# A nanobody against a bacterial mRNA interferase

A valine in a loop of the target, a bacterial mRNA interferase, does double duty: its backbone hydrogen-bonds to the starting nanobody, while hydrophobic binder side chains gather around it. Every structure and binding outcome here comes from computation rather than experiment.

Target: MTVGKPFRGVVVEVGFDPVVGHEQGKSRPCIVVQNDIGNRFSSTTIVVPLTDASHIKKPFPVYVLIRKGDGGLKKDSYALCDQVRVVDQQRFRGVYGTLAPANMSAVDQALRVSLGL

Starting nanobody: QVQLQESGGGLVQAGGSLRLSCAASGRTFLINAMGWFRQAPGKEREFVAAIFWVTGDTYDADSVKGRFAISRDNAKNTVYLQMNSLKPEDTAVYYCAARWLGPNPRSAEEYNYWGQGTQVTVSS

Structure prediction before any mutation:
């Protein structure tokens, strides 16, 4: 593991710019899903955002439940595997931890479904 | 690629208080946790306190519980160690440390970045 470089499966806080009008830049936890060659040699990475599971009434099949504690998360969260994003690493606002392999495997499967692979 | 600078050490009488500061610079957006360790002459480096950068969760060594408090100011990339009810046994060089990842915030081996240390001397 390269110190200070993101790797696939790390959970990071990511800041986003305001989108429209009075919207403010918000941050949320995200899972890094880019391969580690890209993570090592690029200033950008690819992430899947996490959202508080209590706010999701009827989760889509490609939402992966990540229980509180895994990846350093404070709340049960859904990984929204249909909302894949590229982000510059300078948007990171800190590191939560690393997802357990079983949860990362579930995210892998949800990404395959989301991307038609 | 994170640099840490401690300040606030000095000489204080037993029962007194000090506040240590540690300013982080560089690629601080990749920090998982920051902590304080201390080392008295002839002794091994000892865990004092740690704080998780994003969540704010804190951990204290039993020897300082109730007397020391770690806190953070993420806007300033700074952590603090408030030391109250100081004892001569607290005399040591205090090191600020930051880690990128690891399962045990109490373990010095998990910390990737270290400050140069600040001396705290508690006289009786």
């Amino acid at each position: 593991m390269t110190v200070g470089k993101p790797f696939r499966g790390v959970v990071v806080e990511v800041g986003f710019d305001p989108v429209v009008g009075h919207e403010q830049g918000k941050s949320r936890p995200c899972i890094v899903v880019q391969n580690d060659i890209g993570n090592r040699f690029s200033s950008t990475t690819i992430v899947v955002p996490l959202t508080d599971a209590s706010h999701i009434k009827k989760p889509f099949p490609v939402y992966v439940l990540i229980r509180k504690g895994d990846g350093g998360l404070k709340k049960d969260s859904y990984a929204l595997c249909d909302q894949v994003r590229v982000v510059d690493q300078q948007r990171f606002r800190g590191v939560y931890g690393t997802l357990a392999p079983a949860n990362m495997s579930a995210v892998d499967q949800a990404l395959r479904v989301s991307l038609g692979l | 690629q994170v640099q840490l600078q401690e300040s606030g050490g000095g000489l204080v009488q037993a029962g007194g208080s000090l506040r240590l500061s540690c300013a982080a610079s560089g690629r601080t957006f990749l920090i998982n946790a920051m902590g304080w360790f201390r080392q008295a002459p002839g002794k091994e480096r000892e865990f004092v306190a740690a704080i998780f950068w994003v969540t704010g969760d804190t951990y204290d060594a039993d020897s300082v519980k109730g007397r020391f408090a770690i806190s953070r100011d993420n806007a300033k990339n700074t952590v603090y160690l408030q030391m109250n009810s100081l004892k001569p046994e607290d005399t040591a060089v205090y090191y600020c440390a930051a880690r990128w990842l690891g399962p045990n915030p109490r373990s010095a081996e998990e910390y990737n970045y270290w400050g140069q240390g600040t001396q705290v001397t508690v006289s009786s």

That residue is target Val95. Numbering is sequential along each chain, not an antibody scheme. Each trial mutates the incumbent, the best binder so far, in its binding loops, CDR1 to CDR3.

## The loops around target Val95

Problem: Binder Leu101 nestles against target Phe7, Val10, Val95 and Gly97. What would you expect from L101Y?

Solution: Expect much weaker binding, with no reliable docking. Tyrosine is probably too bulky or polar for this hydrophobic niche.

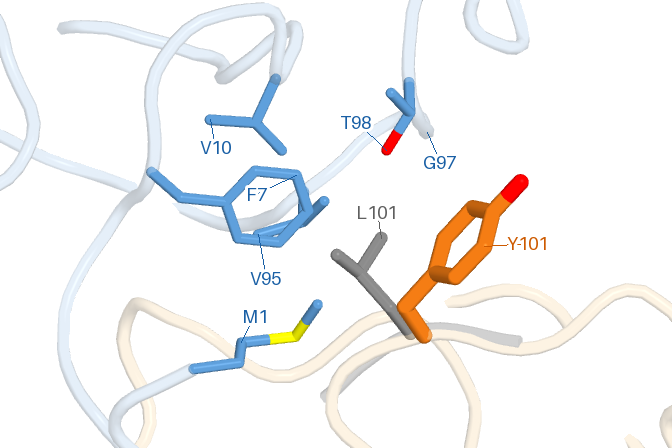
L101Y near target Phe7, Val10 and Val95, with the old side chain gray, the new orange and the target blue. Throughout, dashed lines are the polar contacts of just the one model drawn; a bond that most other predictions lack is treated as absent in the text.

Problem: Binder Phe29 and Leu30 touch target Phe92, binder Val54 meets target Tyr96, and binder Trp100 covers target Val3 through Phe7. Does F29A+L30R+V54Q+W100L enhance predicted binding?

Solution: No, predicted binding falls sharply. Lost hydrophobic surface is a plausible cause, though no single mutation can be blamed.

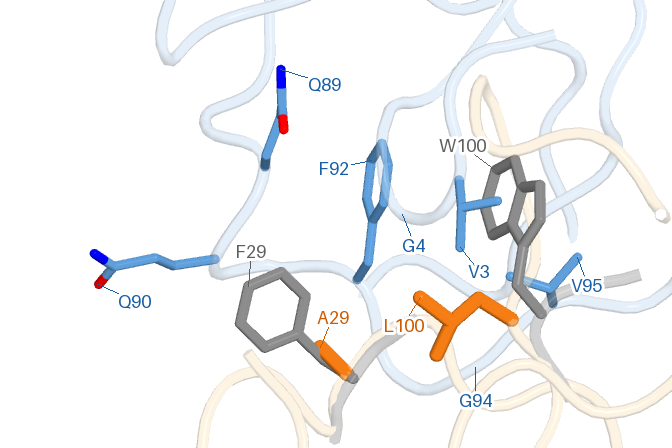
W100L and F29A, overlaid on the earlier pose near target Val3 and Phe92.

Problem: Binder Phe29 rests on target Gln89, Gln90 and Phe92. Can you tell whether F29D improves or worsens modelled binding?

Solution: It greatly worsens it, leaving the predicted placement uncertain. Aspartate likely trades aromatic packing for a charge that is costly to shield from water.

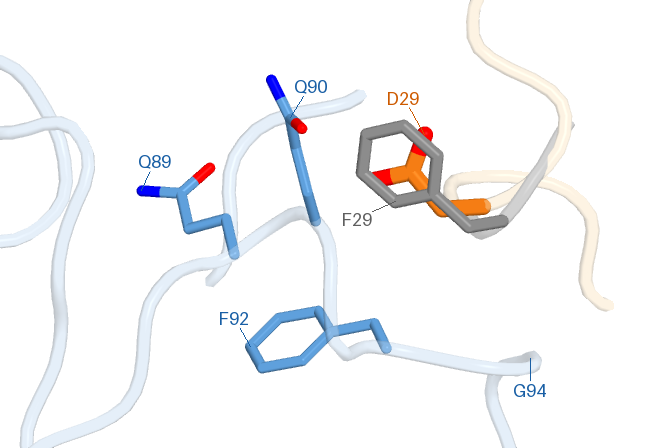
F29D, overlaid on the earlier pose near target Gln89, Gln90 and Phe92.

Problem: Binder Ile31 and Asn32 hydrogen-bond to target Val95's backbone, while binder Val54 and Leu101 touch target Tyr96 and Phe7, respectively. Is I31Q+N32Y+V54T+L101D predicted to beat the incumbent?

Solution: No, it is a far poorer binder in the model. A charge in the hydrophobic niche is one suspect; losing the binder's Asn32 amide is another.

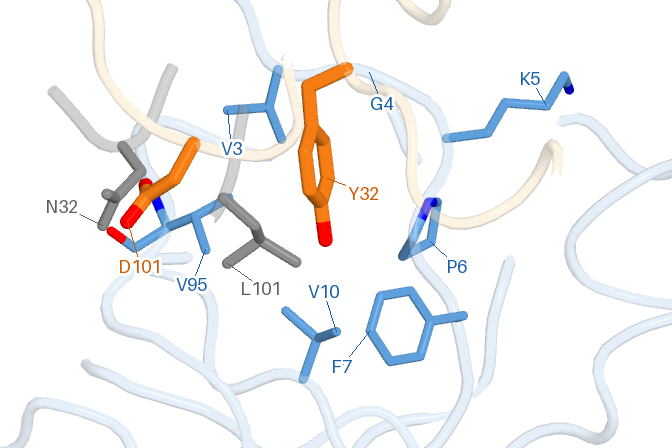
L101D and N32Y near target Phe7, Val10 and Val95.

Problem: Binder Leu30 contacts target Gly4 and Phe92, and binder Ile31 pairs backbones with target Val95. How would you summarise the effect of L30N+I31V?

Solution: Greatly reduced predicted binding. Valine can make the same backbone bond, so suspicion leans toward the polar replacement for leucine.

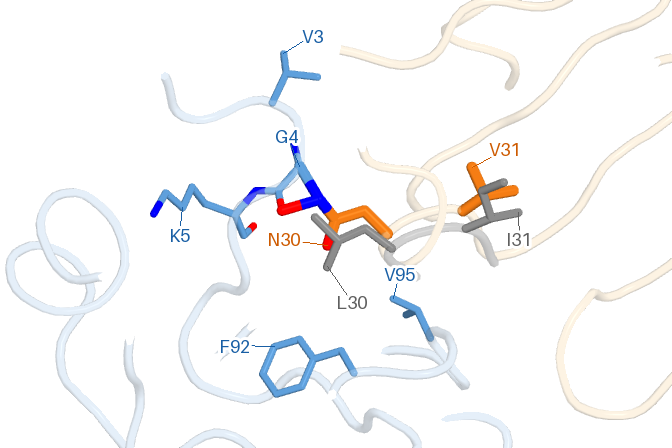
L30N and I31V near target Gly4, Phe92 and Val95.

Problem: Binder Asn32 bonds to the backbone of target Val95 and Tyr96, and binder Leu101 reaches target Val10. Is it true that N32F+L101V leaves predicted binding unaffected?

Solution: No, it is expected to drop steeply. Phenylalanine cannot supply the amide's hydrogen bonds, and valine may underfill the niche.

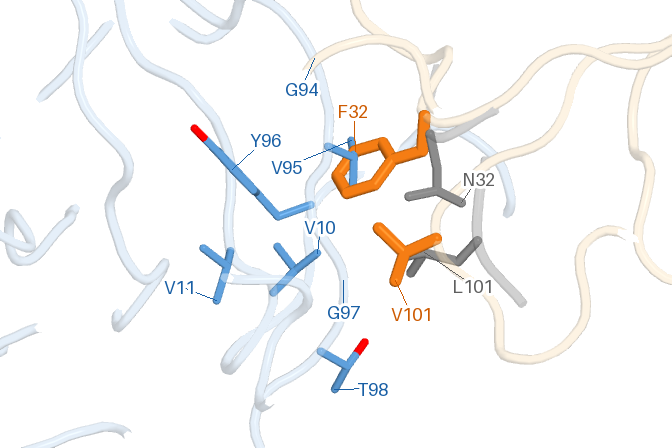
L101V and N32F, overlaid on the earlier pose near target Val10, Val95 and Tyr96.

Problem: Binder Phe29 leans on target Gln89, Gln90 and Phe92, while binder Ile31 engages through its backbone. What would you expect from F29N+I31F?

Solution: Expect stronger binding; both mutations enter the incumbent. Binder Asn29 hydrogen-bonds to the backbone of target Gln89 and Phe92, and the backbone pairings with target Gly94 and Val95 survive. Unlike aspartate, asparagine is neutral and can donate hydrogen bonds, which may explain the contrast, although binder Phe31 could also contribute.

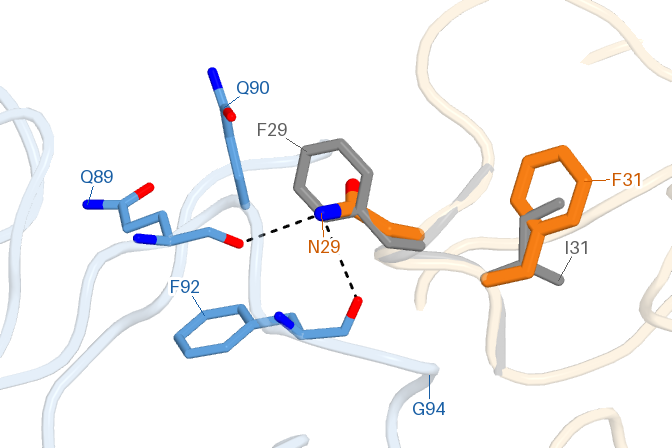
F29N and I31F with target Gln89, Phe92 and Gly94.

## CDR3 and the target's N-terminal stretch

Problem: Binder Arg99 has no lasting target contact, while binder Trp100 spans target Val3, Gly4, Lys5, Phe7 and Val95. Does R99Q+W100F enhance predicted binding?

Solution: No, predicted binding is far weaker, with no dependable pose. Arginine might support the loop's shape, but this trial cannot separate the mutations.

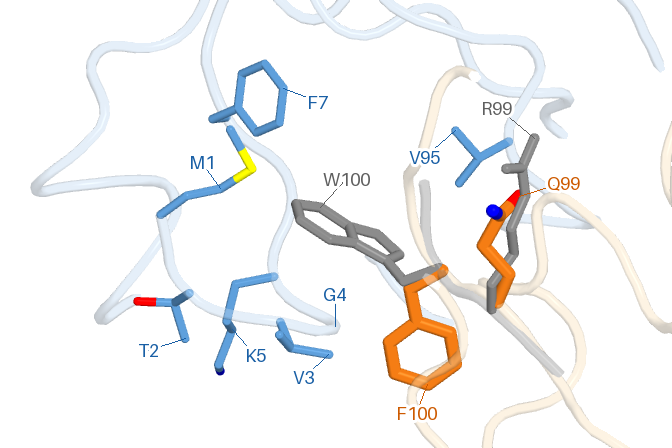
W100F and R99Q, overlaid on the earlier pose near target Val3 and Phe7.

Problem: Binder Arg27 sits near the like-charged target Lys5, binder Thr55 touches target Lys74 and Tyr96, and binder Trp100 and Leu101 share target Phe7. Does R27G+T55L+W100Y+L101F improve or worsen matters?

Solution: It worsens predicted binding severely. A ring at binder position 101 may crowd the niche, outweighing any relief from charge repulsion.

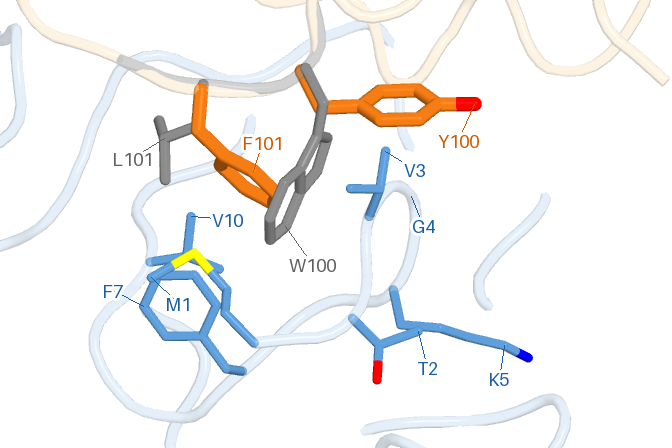
L101F and W100Y, overlaid on the earlier pose near target Phe7 and Val10.

Problem: Binder Asn112 lies against target Val3. Is the N112D version a better predicted binder than the incumbent?

Solution: No, they are predicted to be on par, so the incumbent stays. Aspartate keeps the contact, suggesting that shape matters more than charge here.

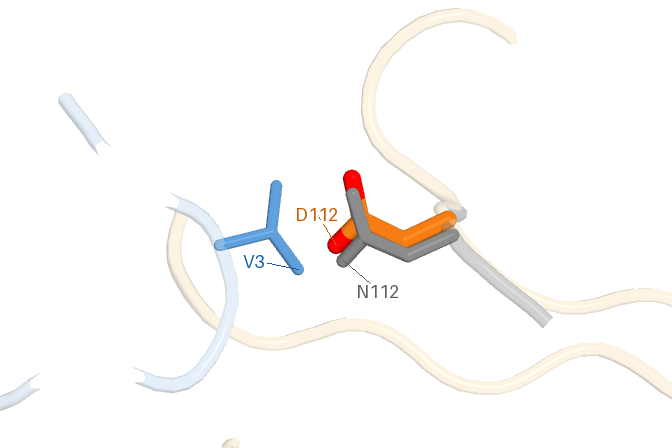
N112D beside target Val3.

Problem: Binder Leu101 now contacts target Phe7 and Gly97, and binder Tyr113 grazes target Val3. How would you sum up L101S+Y113F?

Solution: Reduced predicted binding. Neither new residue holds a contact, and binder Trp100 loses target Lys5 and Phe7. Leucine may therefore help seat its neighbour, though the lost tyrosine hydroxyl could matter too.

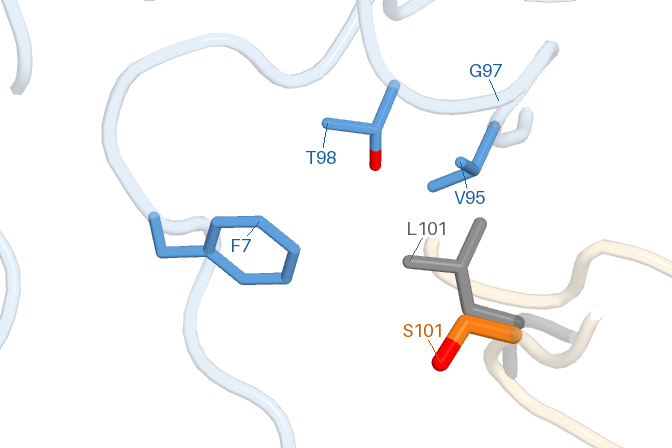
L101S near target Phe7, Val95 and Gly97.

## CDR2 and its neighbouring loops

Problem: Binder Leu30, Phe31 and Trp100 converge on target Val95, and binder Asp57 forms a salt bridge with target Lys74. Would L30H+F31D+D57Y+W100S leave predicted binding unaffected?

Solution: No, modelled binding plunges. Removing the salt bridge along with so much hydrophobic surface probably leaves too little to anchor the nanobody.

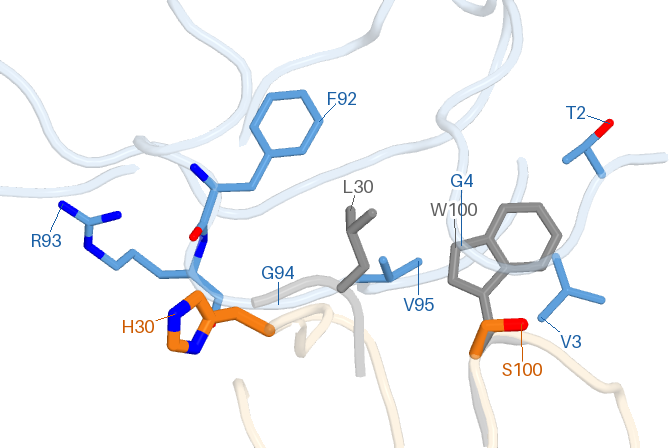
W100S and L30H, overlaid on the earlier pose near target Gly4, Phe92 and Val95.

Problem: Binder Val54 fits against target Glu13, Gly94 and Tyr96, while binder Tyr113 skims target Val3. What would you expect from V54L+Y113F?

Solution: Expect much weaker binding. Leucine may be too long for this spot, but Y113F, again untested alone, remains a suspect.

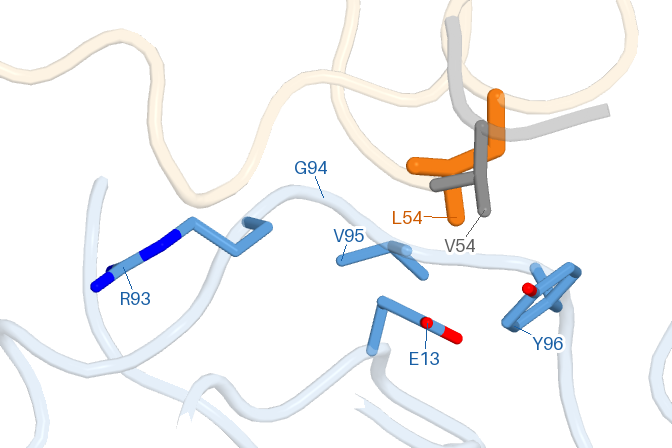
V54L near target Glu13, Gly94 and Tyr96.

Problem: Binder Pro103 makes no persistent contact with the target. Does P103K enhance predicted binding?

Solution: Yes, predicted binding improves, and the mutation joins the incumbent. Lysine finds no steady partner either, so the contacts do not explain the gain.

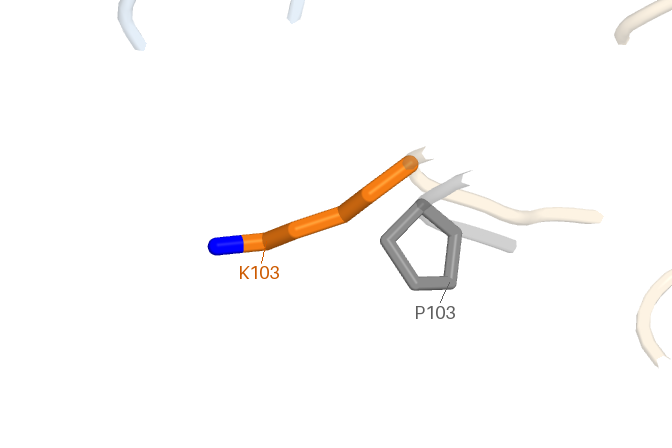
P103K, with no target residue close enough to draw.

Problem: Binder Arg27 now hydrogen-bonds to target Gly4 and Gln89, and binder Phe31 to target Val95. Binder Trp53 brushes target Arg93 and Gly94, beside binder Val54 on target Tyr96. Can you tell whether R27Y+F31M+W53R+V54F helps or hurts?

Solution: It hurts predicted binding badly. Possible causes include lost arginine hydrogen bonds, a new positive charge beside target Arg93, and crowding at binder position 54.

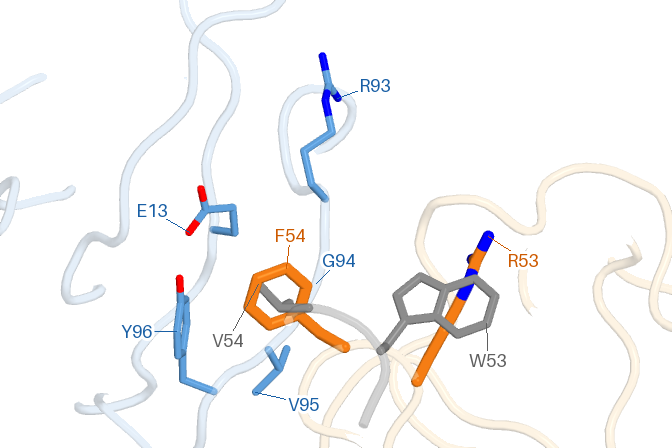
V54F and W53R near target Glu13, Arg93 and Tyr96.

Problem: Binder Leu30 and Trp100 both touch target Gly4 and Val95, binder Asn112 meets target Val3, and binder Phe52 lacks a stable contact. Is L30M+F52Y+W100F+N112D predicted to outdo the incumbent?

Solution: Yes, it is the better predicted binder and becomes the incumbent. Binder Met30 adds target Pro6, binder Phe100 keeps tryptophan's partners and adds target Met1, and binder Tyr113 settles onto target Val3. Binder Asp112 retains its contact, while binder Tyr52 gains none. Better packing along the N-terminal stretch seems likely, though no mutation earns sole credit. Since phenylalanine is tolerated here, R99Q becomes the likelier culprit in R99Q+W100F.

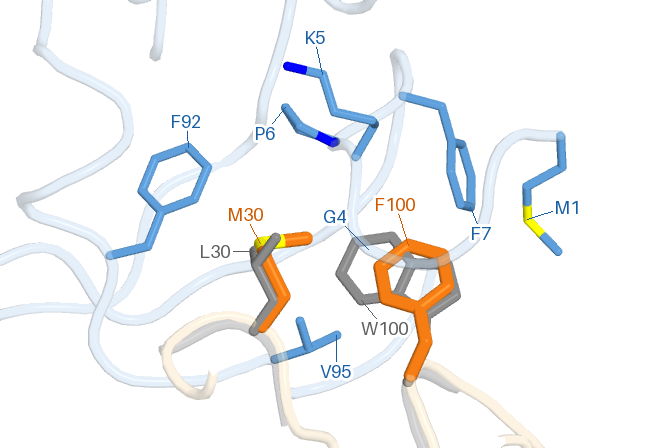
W100F and L30M near target Met1, Pro6, Phe7 and Val95.

## The whole interface

The best design carries F29N+L30M+I31F+F52Y+W100F+P103K+N112D. It is predicted to bind far better than the start, with moderate confidence in the modelled interface.

Final nanobody: QVQLQESGGGLVQAGGSLRLSCAASGRTNMFNAMGWFRQAPGKEREFVAAIYWVTGDTYDADSVKGRFAISRDNAKNTVYLQMNSLKPEDTAVYYCAARFLGKNPRSAEEYDYWGQGTQVTVSS

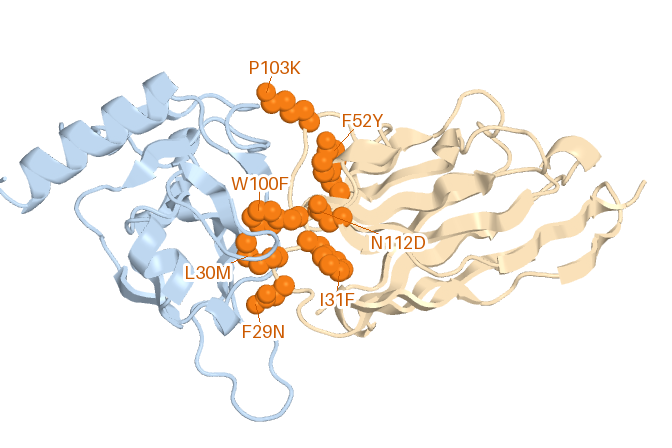
The final complex, with the target pale blue, the binder pale orange and changed side chains as orange spheres.

The predictions favor a binder that grips the target's backbone between Gln89 and Tyr96, using neutral amides at binder positions 29 and 32 and main-chain bonds from 29 and 31. Around these, they favor a flexible hydrophobic residue at binder position 30, phenylalanine or tryptophan at 100, and leucine at 101. In CDR2, the best design keeps compact Val54 and Thr55 against target Tyr96, and binder Asp57 opposite target Lys74. Binder Lys103 is favored for reasons unclear.

On the binder, the predictions argue most directly against aspartate at 29 and tyrosine at 101. Combined mutations also counsel caution about polar residues at 30, bulk at 32 or 54, small side chains at 100 or 101, and replacing Arg99.